Mutational analysis of a minibinder against a Planctomycetota nitroreductase

The target was a nitroreductase from Planctomycetota bacterium.

Target sequence: MSDPTLTLPTGREPEAAVDPLFVARWSRRAFRAEPVAEADLRAAFEAARWAASCYNDQPWHFRYATQGNEAHGRAAQTLVEANRVWAEKAPVLGVIFSRRALTKTGAENAWSRFDAGAASAQMALQASMLGLSVHFMAGFDPNAAYEVFGLDPEEWDAIAAFAIGHPGDPAQLPEGYADRETPSPRKPLDEVAQEVSS

Starting binder sequence: GEEAAVKILKEIKAKADALEEEVQELQRKGGWSRKLQAVGLELLKALDAILAVVKNSPELSEENAKKFRDYALDLFDEYGNPR

Backbone model:
């Protein structure tokens, strides 16, 4: 199931030997209507479950709705219009939340968003290995998301919305979007990591 | 004609530009915060308004429609969708 994710996208060339999965994964907006198999969705969230976290606090929580359920339409309505026009066609919509406070002490968890990001990255990589695409979005209304997904804004930060589905044909996207259905570039590796020797 | 729609688009663009400056200032001060998330959402809503005017203004020349649509979608790609 990882064969589609092993082909390097046009314009992405690694500067070091790395598993092609890390280069081939990118955020698509076009999705096929085919449902995501329950086993595949569970596998993606299982990968998230195994992320490391500060104090093993595991602050991440994914809430999602599948196409065909009333909640999916409500989830789509939490998105800003420029996202809703394409993301509403994804078989799965959701939001990644993170808990504000450490479970043990009740103090603010300064690592909460970092840990949720780690879990989200693992989820997206596993989805890619299964031939799925995950697209995270900042363009959503957090207050609406708390209502749709039934979480307390005093306890949870709504971090990002997400869409999951099989990659679709960009030609089906609204005007102006098809030309943008391309993988983004990265900074040179030397700008990402530098050794300190003294 | 199209001059009225372009005037409206320029006014919304000016609001979006001001919101982008506020986002950048908040980012320089301290990274993510609830205020940054809220101002960021207001920016994205202004971009939505630009897209709505472009969609609902058939009098716009193709050049102007593309110009304002690309402006809005470029900023959406930057601020609205981690890539």
């Amino acid at each position: 199931m990882s064969d589609p994710t092993l082909t390097l996208p046009t314009g992405r060339e690694p500067e070091a030997a790395v598993d092609p999965l890390f280069v081939a994964r990118w955020s698509r907006r076009a999705f096929r209507a085919e449902p995501v198999a329950e086993a595949d969705l569970r596998a993606a969230f299982e990968a998230a479950r195994w992320a490391a976290s500060c104090y093993n606090d595991q602050p991440w929580h994914f809430r999602y709705a599948t196409q065909g359920n009333e909640a999916h339409g409500r989830a789509a309505q939490t998105l800003v219009e420029a996202n809703r026009v394409w993301a509403e066609k994804a078989p799965v919509l959701g939001v990644i939340f993170s808990r504000r406070a450490l479970t043990k002490t009740g103090a603010e968890n300064a690592w909460s968003r970092f840990d949720a990001g780690a879990a989200s990255a693992q989820m997206a990589l596993q989805a890619s290995m299964l031939g799925l695409s995950v697209h995270f979005m900042a363009g959503f209304d957090p207050n609406a998301a708390y209502e749709v997904f039934g979480l307390d804004p005093e306890e949870w930060d709504a971090i990002a919305a997400f869409a999951i589905g099989h990659p679709g044909d960009p030609a089906q996207l609204p005007e102006g979007y098809a030309d943008r259905e391309t993988p983004s570039p990265r900074k040179p590796l030397d700008e990402v990591a530098q050794e300190v020797s003294s | 004609g199209e001059e009225a729609a372009v005037k409206i688009l320029k006014e919304i663009k000016a609001k979006a530009d001001a919101l982008e400056e506020e986002v950048q200032e908040l980012q320089r001060k301290g990274g993510w915060s609830r205020k940054l998330q809220a101002v960021g959402l207001e920016l994205l809503k202004a971009l939505d308004a630009i897209l709505a005017v472009v969609k609902n203004s058939p009098e716009l020349s193709e050049e102007n429609a593309k110009k304002f649509r690309d402006y809005a979608l470029d900023l959406f790609d930057e601020y609205g969708n981690p890539r």

All structures and outcomes described here were computed predictions, and none was measured in a laboratory.

The first variant combined Arg34Pro and Leu73Trp, which were predicted to make binding much weaker than in the starting design, its parent. In the parent, binder Arg34 on helix 2 formed a salt bridge with target Asp157 and a hydrogen bond to the backbone of target Pro153. Leu73, on helix 3, rested against the target's Gly176, Tyr177 and Arg180. The variant could not be placed reliably. Proline cannot make arginine's bonds and tends to disrupt helices, while tryptophan may have been too bulky, so either could have been responsible.

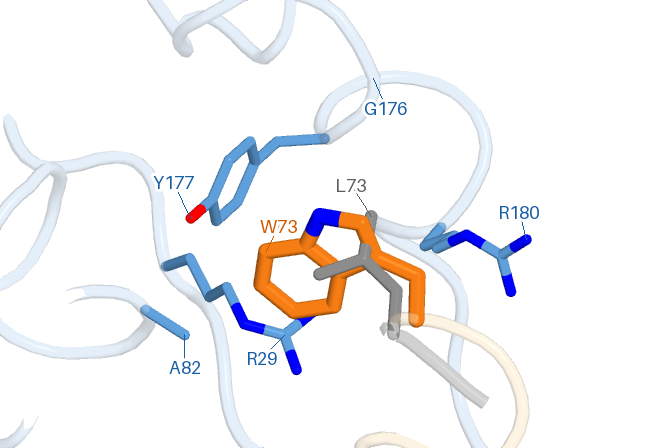
Leu73Trp near target Gly176, Tyr177 and Arg180, with the old side chain gray, the new one orange and target residues blue, as in all close-ups. Here and below, any dashes link polar atoms that lie close in one sampled model; some don't hold up in repeat predictions, and the text doesn't count them.

Carrying Leu51Ala, the modelled complex appeared less stable than the parent's. Leu51, on helix 2, had only grazed target Ala82, and alanine made no consistent contact. Binder Arg34 lost its bond to target Pro153, although binder Asn81 gained contacts with target Met137 and Ala138. So marginal a contact hardly explained the decline; the leucine may also have supported the binder's own packing.

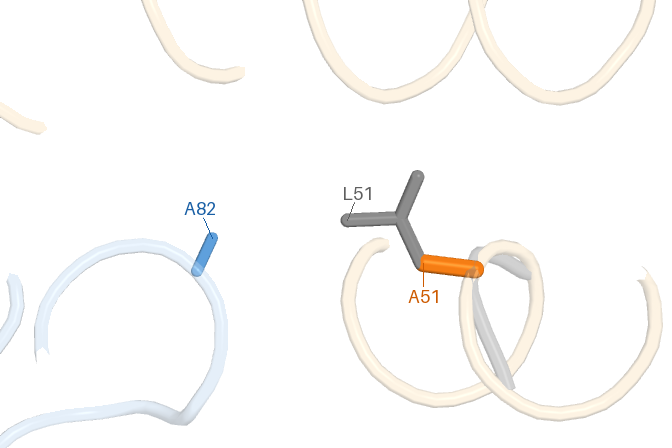
Leu51Ala beside target Ala82.

With Asp17Glu and Asn81His, the interface was predicted to become stronger. Position 17, on helix 1, had no lasting target contact with either residue. In the binder's C-terminal loop, Asn81 had hydrogen-bonded to target Asn83 and His135. Histidine kept the His135 bond and also packed against target Met137, suggesting that a polar ring suited this mixed polar and hydrophobic site. Binder Trp32 and Arg34 gained contacts with target Asp157 and Trp156, respectively. His81 was the likelier contributor, but neither mutation was tested alone, and both entered the new parent.

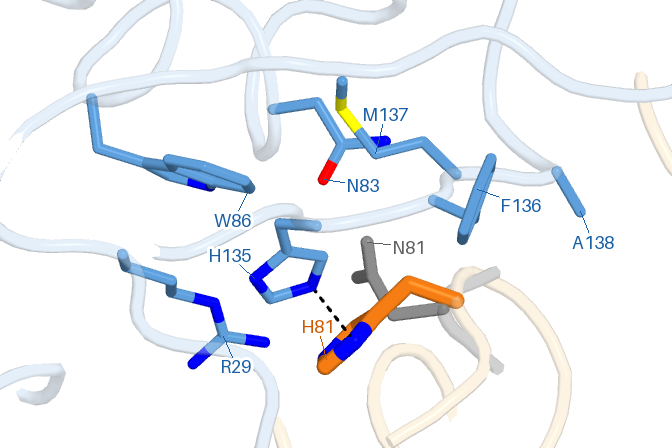
Asn81His among target Asn83, Trp86, His135 and Met137.

Carrying Arg69Asn and Asp74Asn, the binder was expected to bind far more weakly than the parent. These helix 3 residues had formed salt bridges with target Glu175 and Arg180, respectively. Asn69 lost steady contact, and Asn74 kept only a hydrogen bond to Arg180. The target loop and helix here present opposite charges close together, and neutral amides were probably poor substitutes for complementary charges.

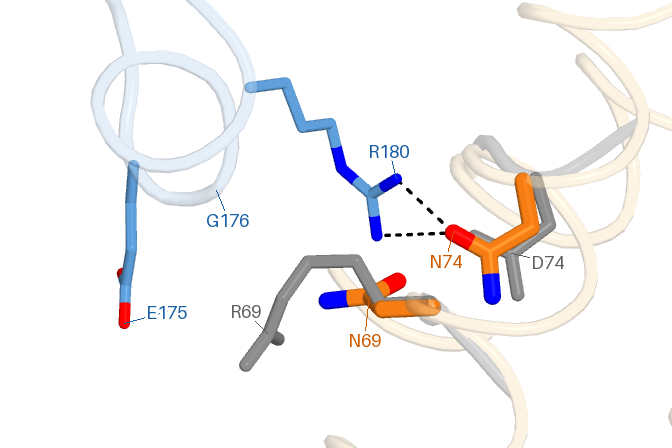
Arg69Asn and Asp74Asn facing target Glu175, Gly176 and Arg180.

The Arg83Lys substitution greatly reduced predicted affinity. The binder's terminal arginine had hydrogen-bonded to the backbone of target Thr182 and lain against target Ser184, whereas the lysine variant had no dependable binding pose. Positive charge alone was evidently insufficient, though these few contacts did not account for so large an effect.

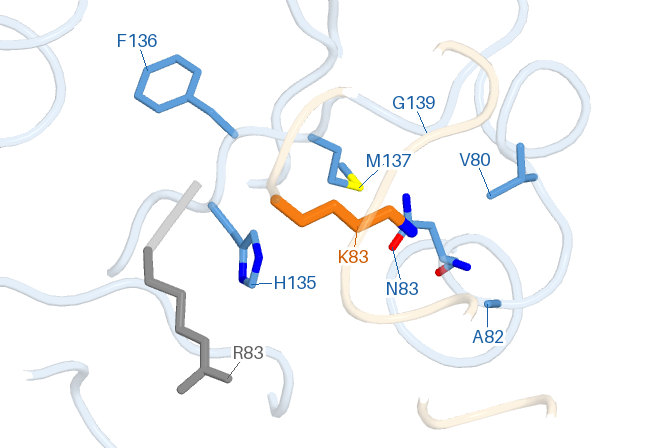
Arg83Lys, with the variant laid onto the parent's pose, near target Asn83, His135, Phe136 and Met137.

The Leu41Ala and Leu73Ile variant was predicted to be strongly detrimental. Leu41, on helix 2, had packed against target Asp141, and Leu73 against the target's Gly176, Tyr177 and Arg180. No trustworthy pose remained. Alanine removes most of a packing surface, and isoleucine branches closer to the backbone than leucine, so either change might have spoiled the fit.

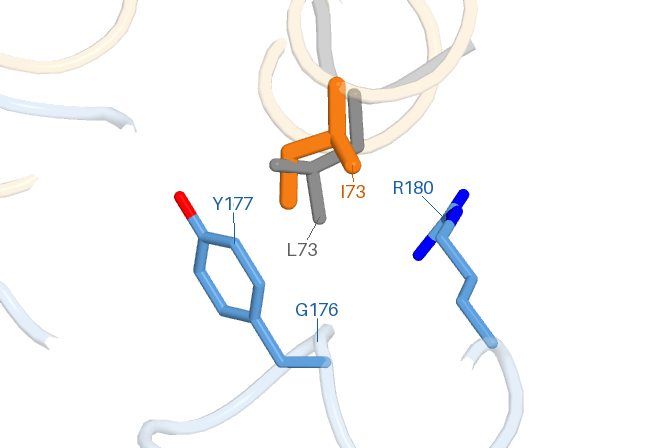
Leu73Ile near target Gly176, Tyr177 and Arg180.

Leu41Lys together with Asp74Gly made predicted binding much weaker. The parent's contacts at these positions were the packing on target Asp141 and a salt bridge to target Arg180, and the variant's placement was uncertain. Lysine might in principle have paired with Asp141, but any such benefit failed to rescue a variant that had also exchanged a carboxylate for helix-weakening glycine.

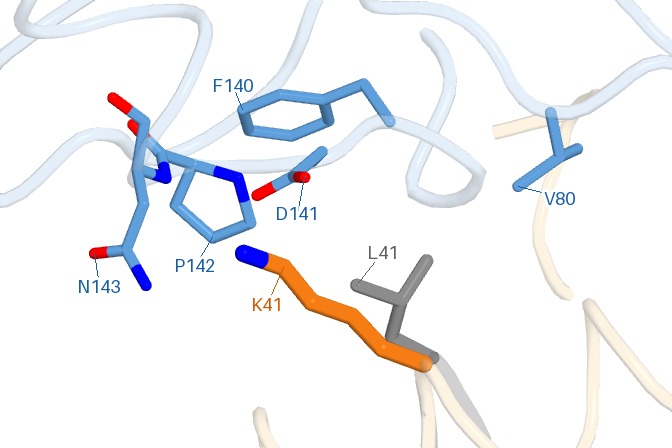
Leu41Lys, with the variant laid onto the parent's pose, near target Phe140, Asp141 and Pro142.

With Arg69Glu and Arg83Gln, the computed complex appeared less stable than the parent's. Glu69 replaced the salt bridge to target Glu175 with a like charge and only brushed that residue and Gly176. Gln83 lost the bond to target Thr182 but stayed against Ser184, and its backbone bonded to target Arg25 and Arg186. Curiously, the decline was milder than with Arg69Asn and Asp74Asn, or with Arg83Lys, so neither arginine was essential for a bound pose.

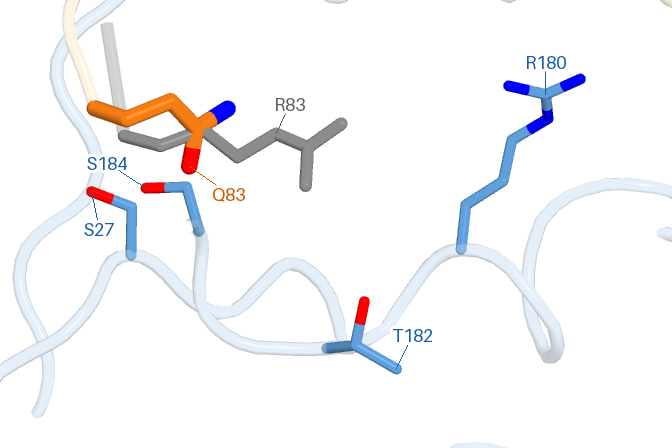
Arg83Gln near target Ser27, Thr182 and Ser184.

Under Leu73Lys and Asp77Gln, the modelled interface became much weaker. Asp77, on helix 3, had formed salt bridges with both Arg29 and Arg180 of the target, which glutamine scarcely reached. Lys73 hydrogen-bonded to the target's Gly176 backbone and still lay on Arg180, but no longer on Tyr177. Binder Arg69 also lost target Glu175, and binder His81 lost target Met137. Removing a negative charge and adding a positive one beside two arginines was a plausible cause.

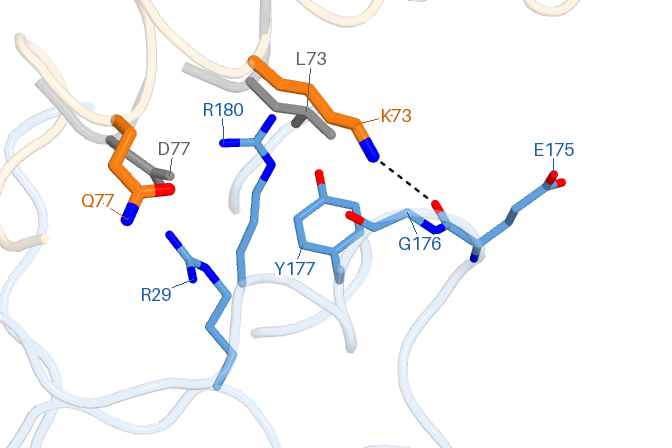
Leu73Lys and Asp77Gln near target Arg29, Gly176, Tyr177 and Arg180.

Carrying Gln37Met alone, the binder was predicted to bind far more weakly than the parent. Gln37, on helix 2, had packed against target Pro142 and hydrogen-bonded to the backbone of Ala158 in a target strand. The methionine variant had no reliable pose. Methionine is similar in length but lacks the amide, which suggested that this site needed a hydrogen-bonding partner as well as bulk.

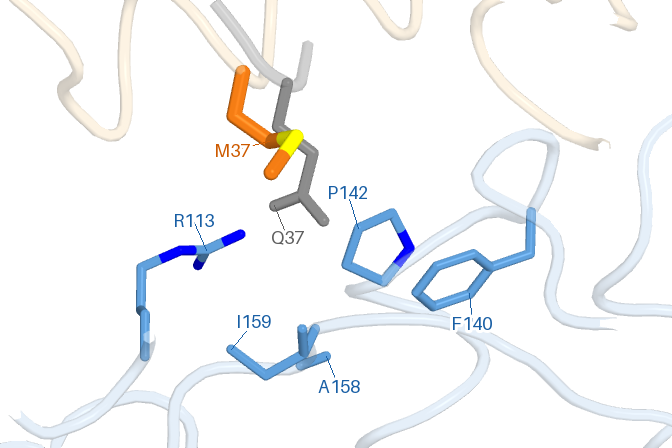
Gln37Met near target Phe140, Pro142 and Ala158.

The Gln37Gly and Leu41Gln substitutions sharply reduced predicted affinity. The variant could not be positioned with confidence, whereas the parent's residues had engaged target Pro142, Ala158 and Asp141. Glycine, like methionine, offered no side-chain bond to Ala158. Its loss may have sufficed, leaving the effect of a polar residue at binder position 41 unresolved.

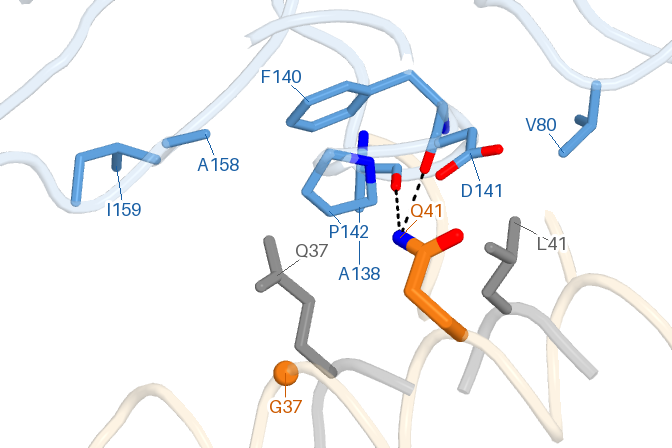
Gln37Gly and Leu41Gln near target Asp141, Pro142 and Ala158.

For Leu73Asp, the computed verdict was strongly detrimental. Aspartate gained a salt bridge with target Arg180 but gave up leucine's packing on target Gly176 and Tyr177, and binder Arg69 again parted from target Glu175. This single mutation suggested that leucine's nonpolar shape held helix 3 against the target loop and was worth more than an additional ion pair.

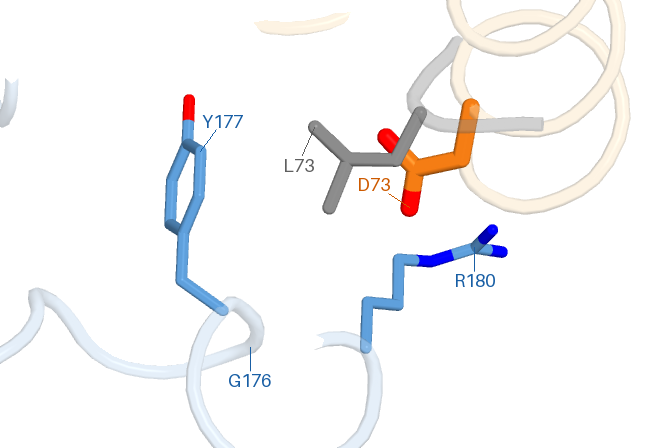
Leu73Asp beside target Gly176, Tyr177 and Arg180.

Trp32Arg with Asp77Ser was predicted to make binding much weaker. Trp32, in the loop before helix 2, had packed against target Arg113 and Asp157. Arginine held neither contact, perhaps because Arg113 repelled it, and Ser77 made only glancing contact with target Arg29 and Arg180. Binder Arg34 lost its bonds to target Pro153, Trp156 and Asp157. New packing of binder Ser33 on target Arg113 and binder Leu44 on target Ala138 did not compensate.

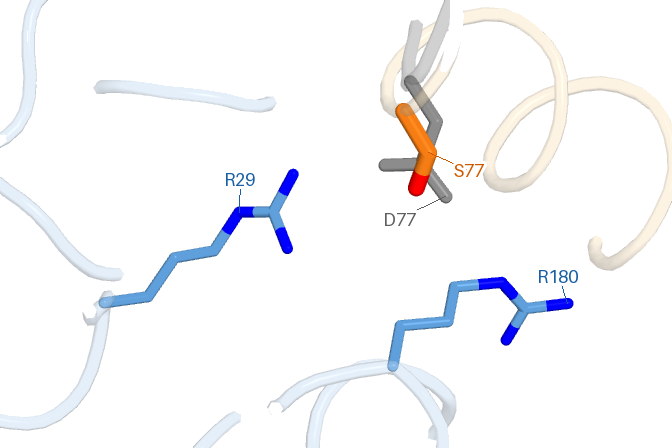
Asp77Ser facing target Arg29 and Arg180.

Carrying Pro82Phe, the predicted complex appeared more stable than the parent's. Proline, in the C-terminal loop, had packed only on target Phe136. Phenylalanine extended this packing to target Met137 and Ala138, and its backbone hydrogen-bonded to target Phe136 and Ser27. The gain probably came from both the larger hydrophobic surface and a backbone NH, which proline lacks. Binder Gly80 added a bond to target Asn83, while binder Arg83 lost its bond to target Thr182. This variant became the parent.

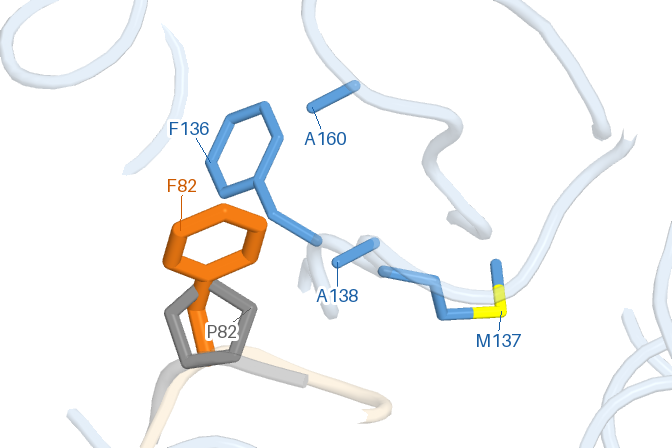
Pro82Phe against target Phe136, Met137, Ala138 and Ala160.

Under Phe82Trp, the interface was predicted to become neither stronger nor weaker. Tryptophan preserved phenylalanine's backbone bonds and packing and also reached target Ala160. The site seemed to accept either aromatic ring without rewarding the extra size, and Phe82 was retained.

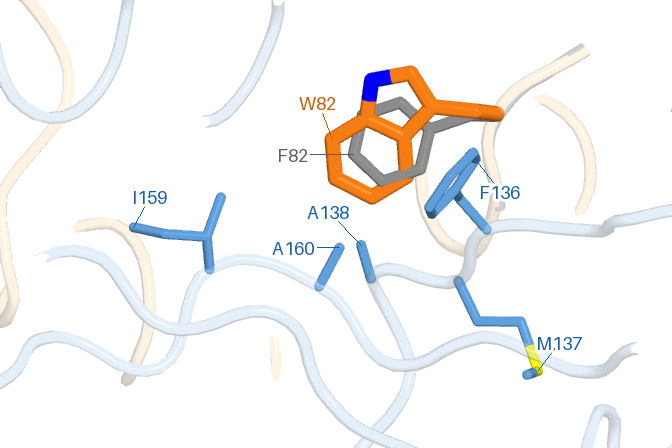
Phe82Trp against target Phe136, Met137, Ala138 and Ala160.

With Phe76Asn, the binder was expected to bind more strongly than the parent. Phe76, on helix 3, had packed on the target's Val80, Ala82 and Asn83, whereas asparagine touched only Ala82. However, binder Leu44 now packed on target Val80, and binder Leu51 on target Ala82. Removing the ring may have let helix 2 settle closer to the target. The mutation was carried forward.

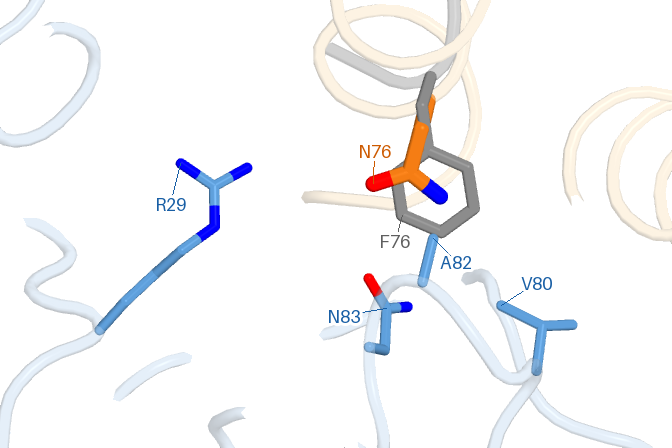
Phe76Asn near target Val80, Ala82 and Asn83.

The Arg69Asn and Leu73Phe substitutions greatly lowered predicted affinity. Neither new residue held a steady contact, so the salt bridge to target Glu175 and the packing on target Gly176, Tyr177 and Arg180 both disappeared. Binder Arg34, Leu44 and Asn76 also lost contacts with target Tyr146, Val80 and Ala82, respectively. Such widespread losses suggested a displaced binder, although the two mutations could not be separated.

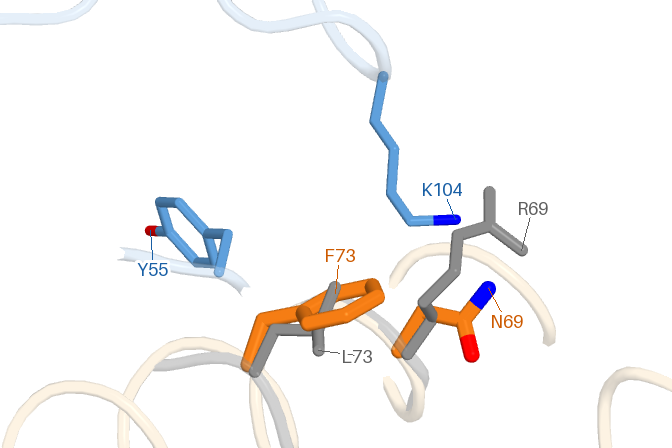
Arg69Asn and Leu73Phe, with the parent laid onto the variant's pose, shown with target Tyr55 and Lys104.

The best design therefore carried Asp17Glu, Phe76Asn, Asn81His and Pro82Phe. It was predicted to bind far better than the starting design, with a confidently modelled interface.

Final binder sequence: GEEAAVKILKEIKAKAEALEEEVQELQRKGGWSRKLQAVGLELLKALDAILAVVKNSPELSEENAKKFRDYALDLNDEYGHFR

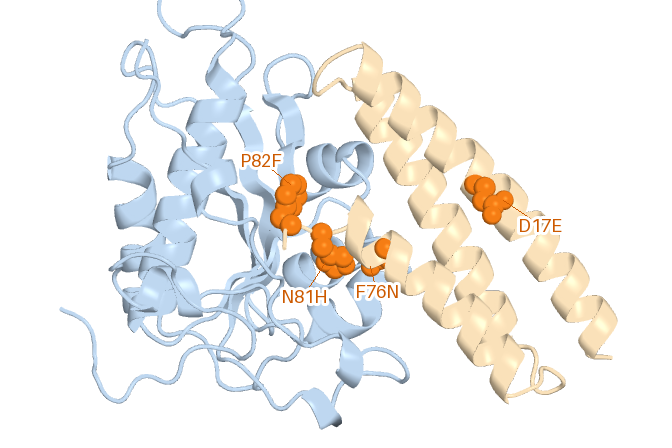
The final complex, with the target pale blue, the binder pale orange and side chains that differ from the start as orange spheres.

Overall, the predictions favored a binder that engaged this target through three regions. In the C-terminal loop, they favored an aromatic residue with a free backbone NH at position 82, against target Phe136 to Ala138. Histidine appeared to suit position 81, where it ultimately bonded to target Arg29, Asn83 and His135 and packed on Trp86. Arginine was preferred to lysine at 83.

On helix 3, the preferred arrangement set aspartates at 70, 74 and 77 against target Arg180, with Asp77 also reaching target Arg29, and Arg69 against target Glu175. Leucine at 73 covered target Gly176 and Tyr177, and position 76 did better with asparagine than with bulky phenylalanine. In and just before helix 2, the predictions favored the Gln37 amide for the target's Ala158 backbone, Trp32 and Arg34 around target Asp157, and leucines at 41, 44 and 51 for packing.

The changes to avoid were replacing Gln37 or Leu73, shortening Leu51 and neutralizing the helix 3 salt bridges. The evidence for those bridges, and for Trp32, Arg34 and Leu41, came only from paired mutations, and positions 44 and 70 were never varied.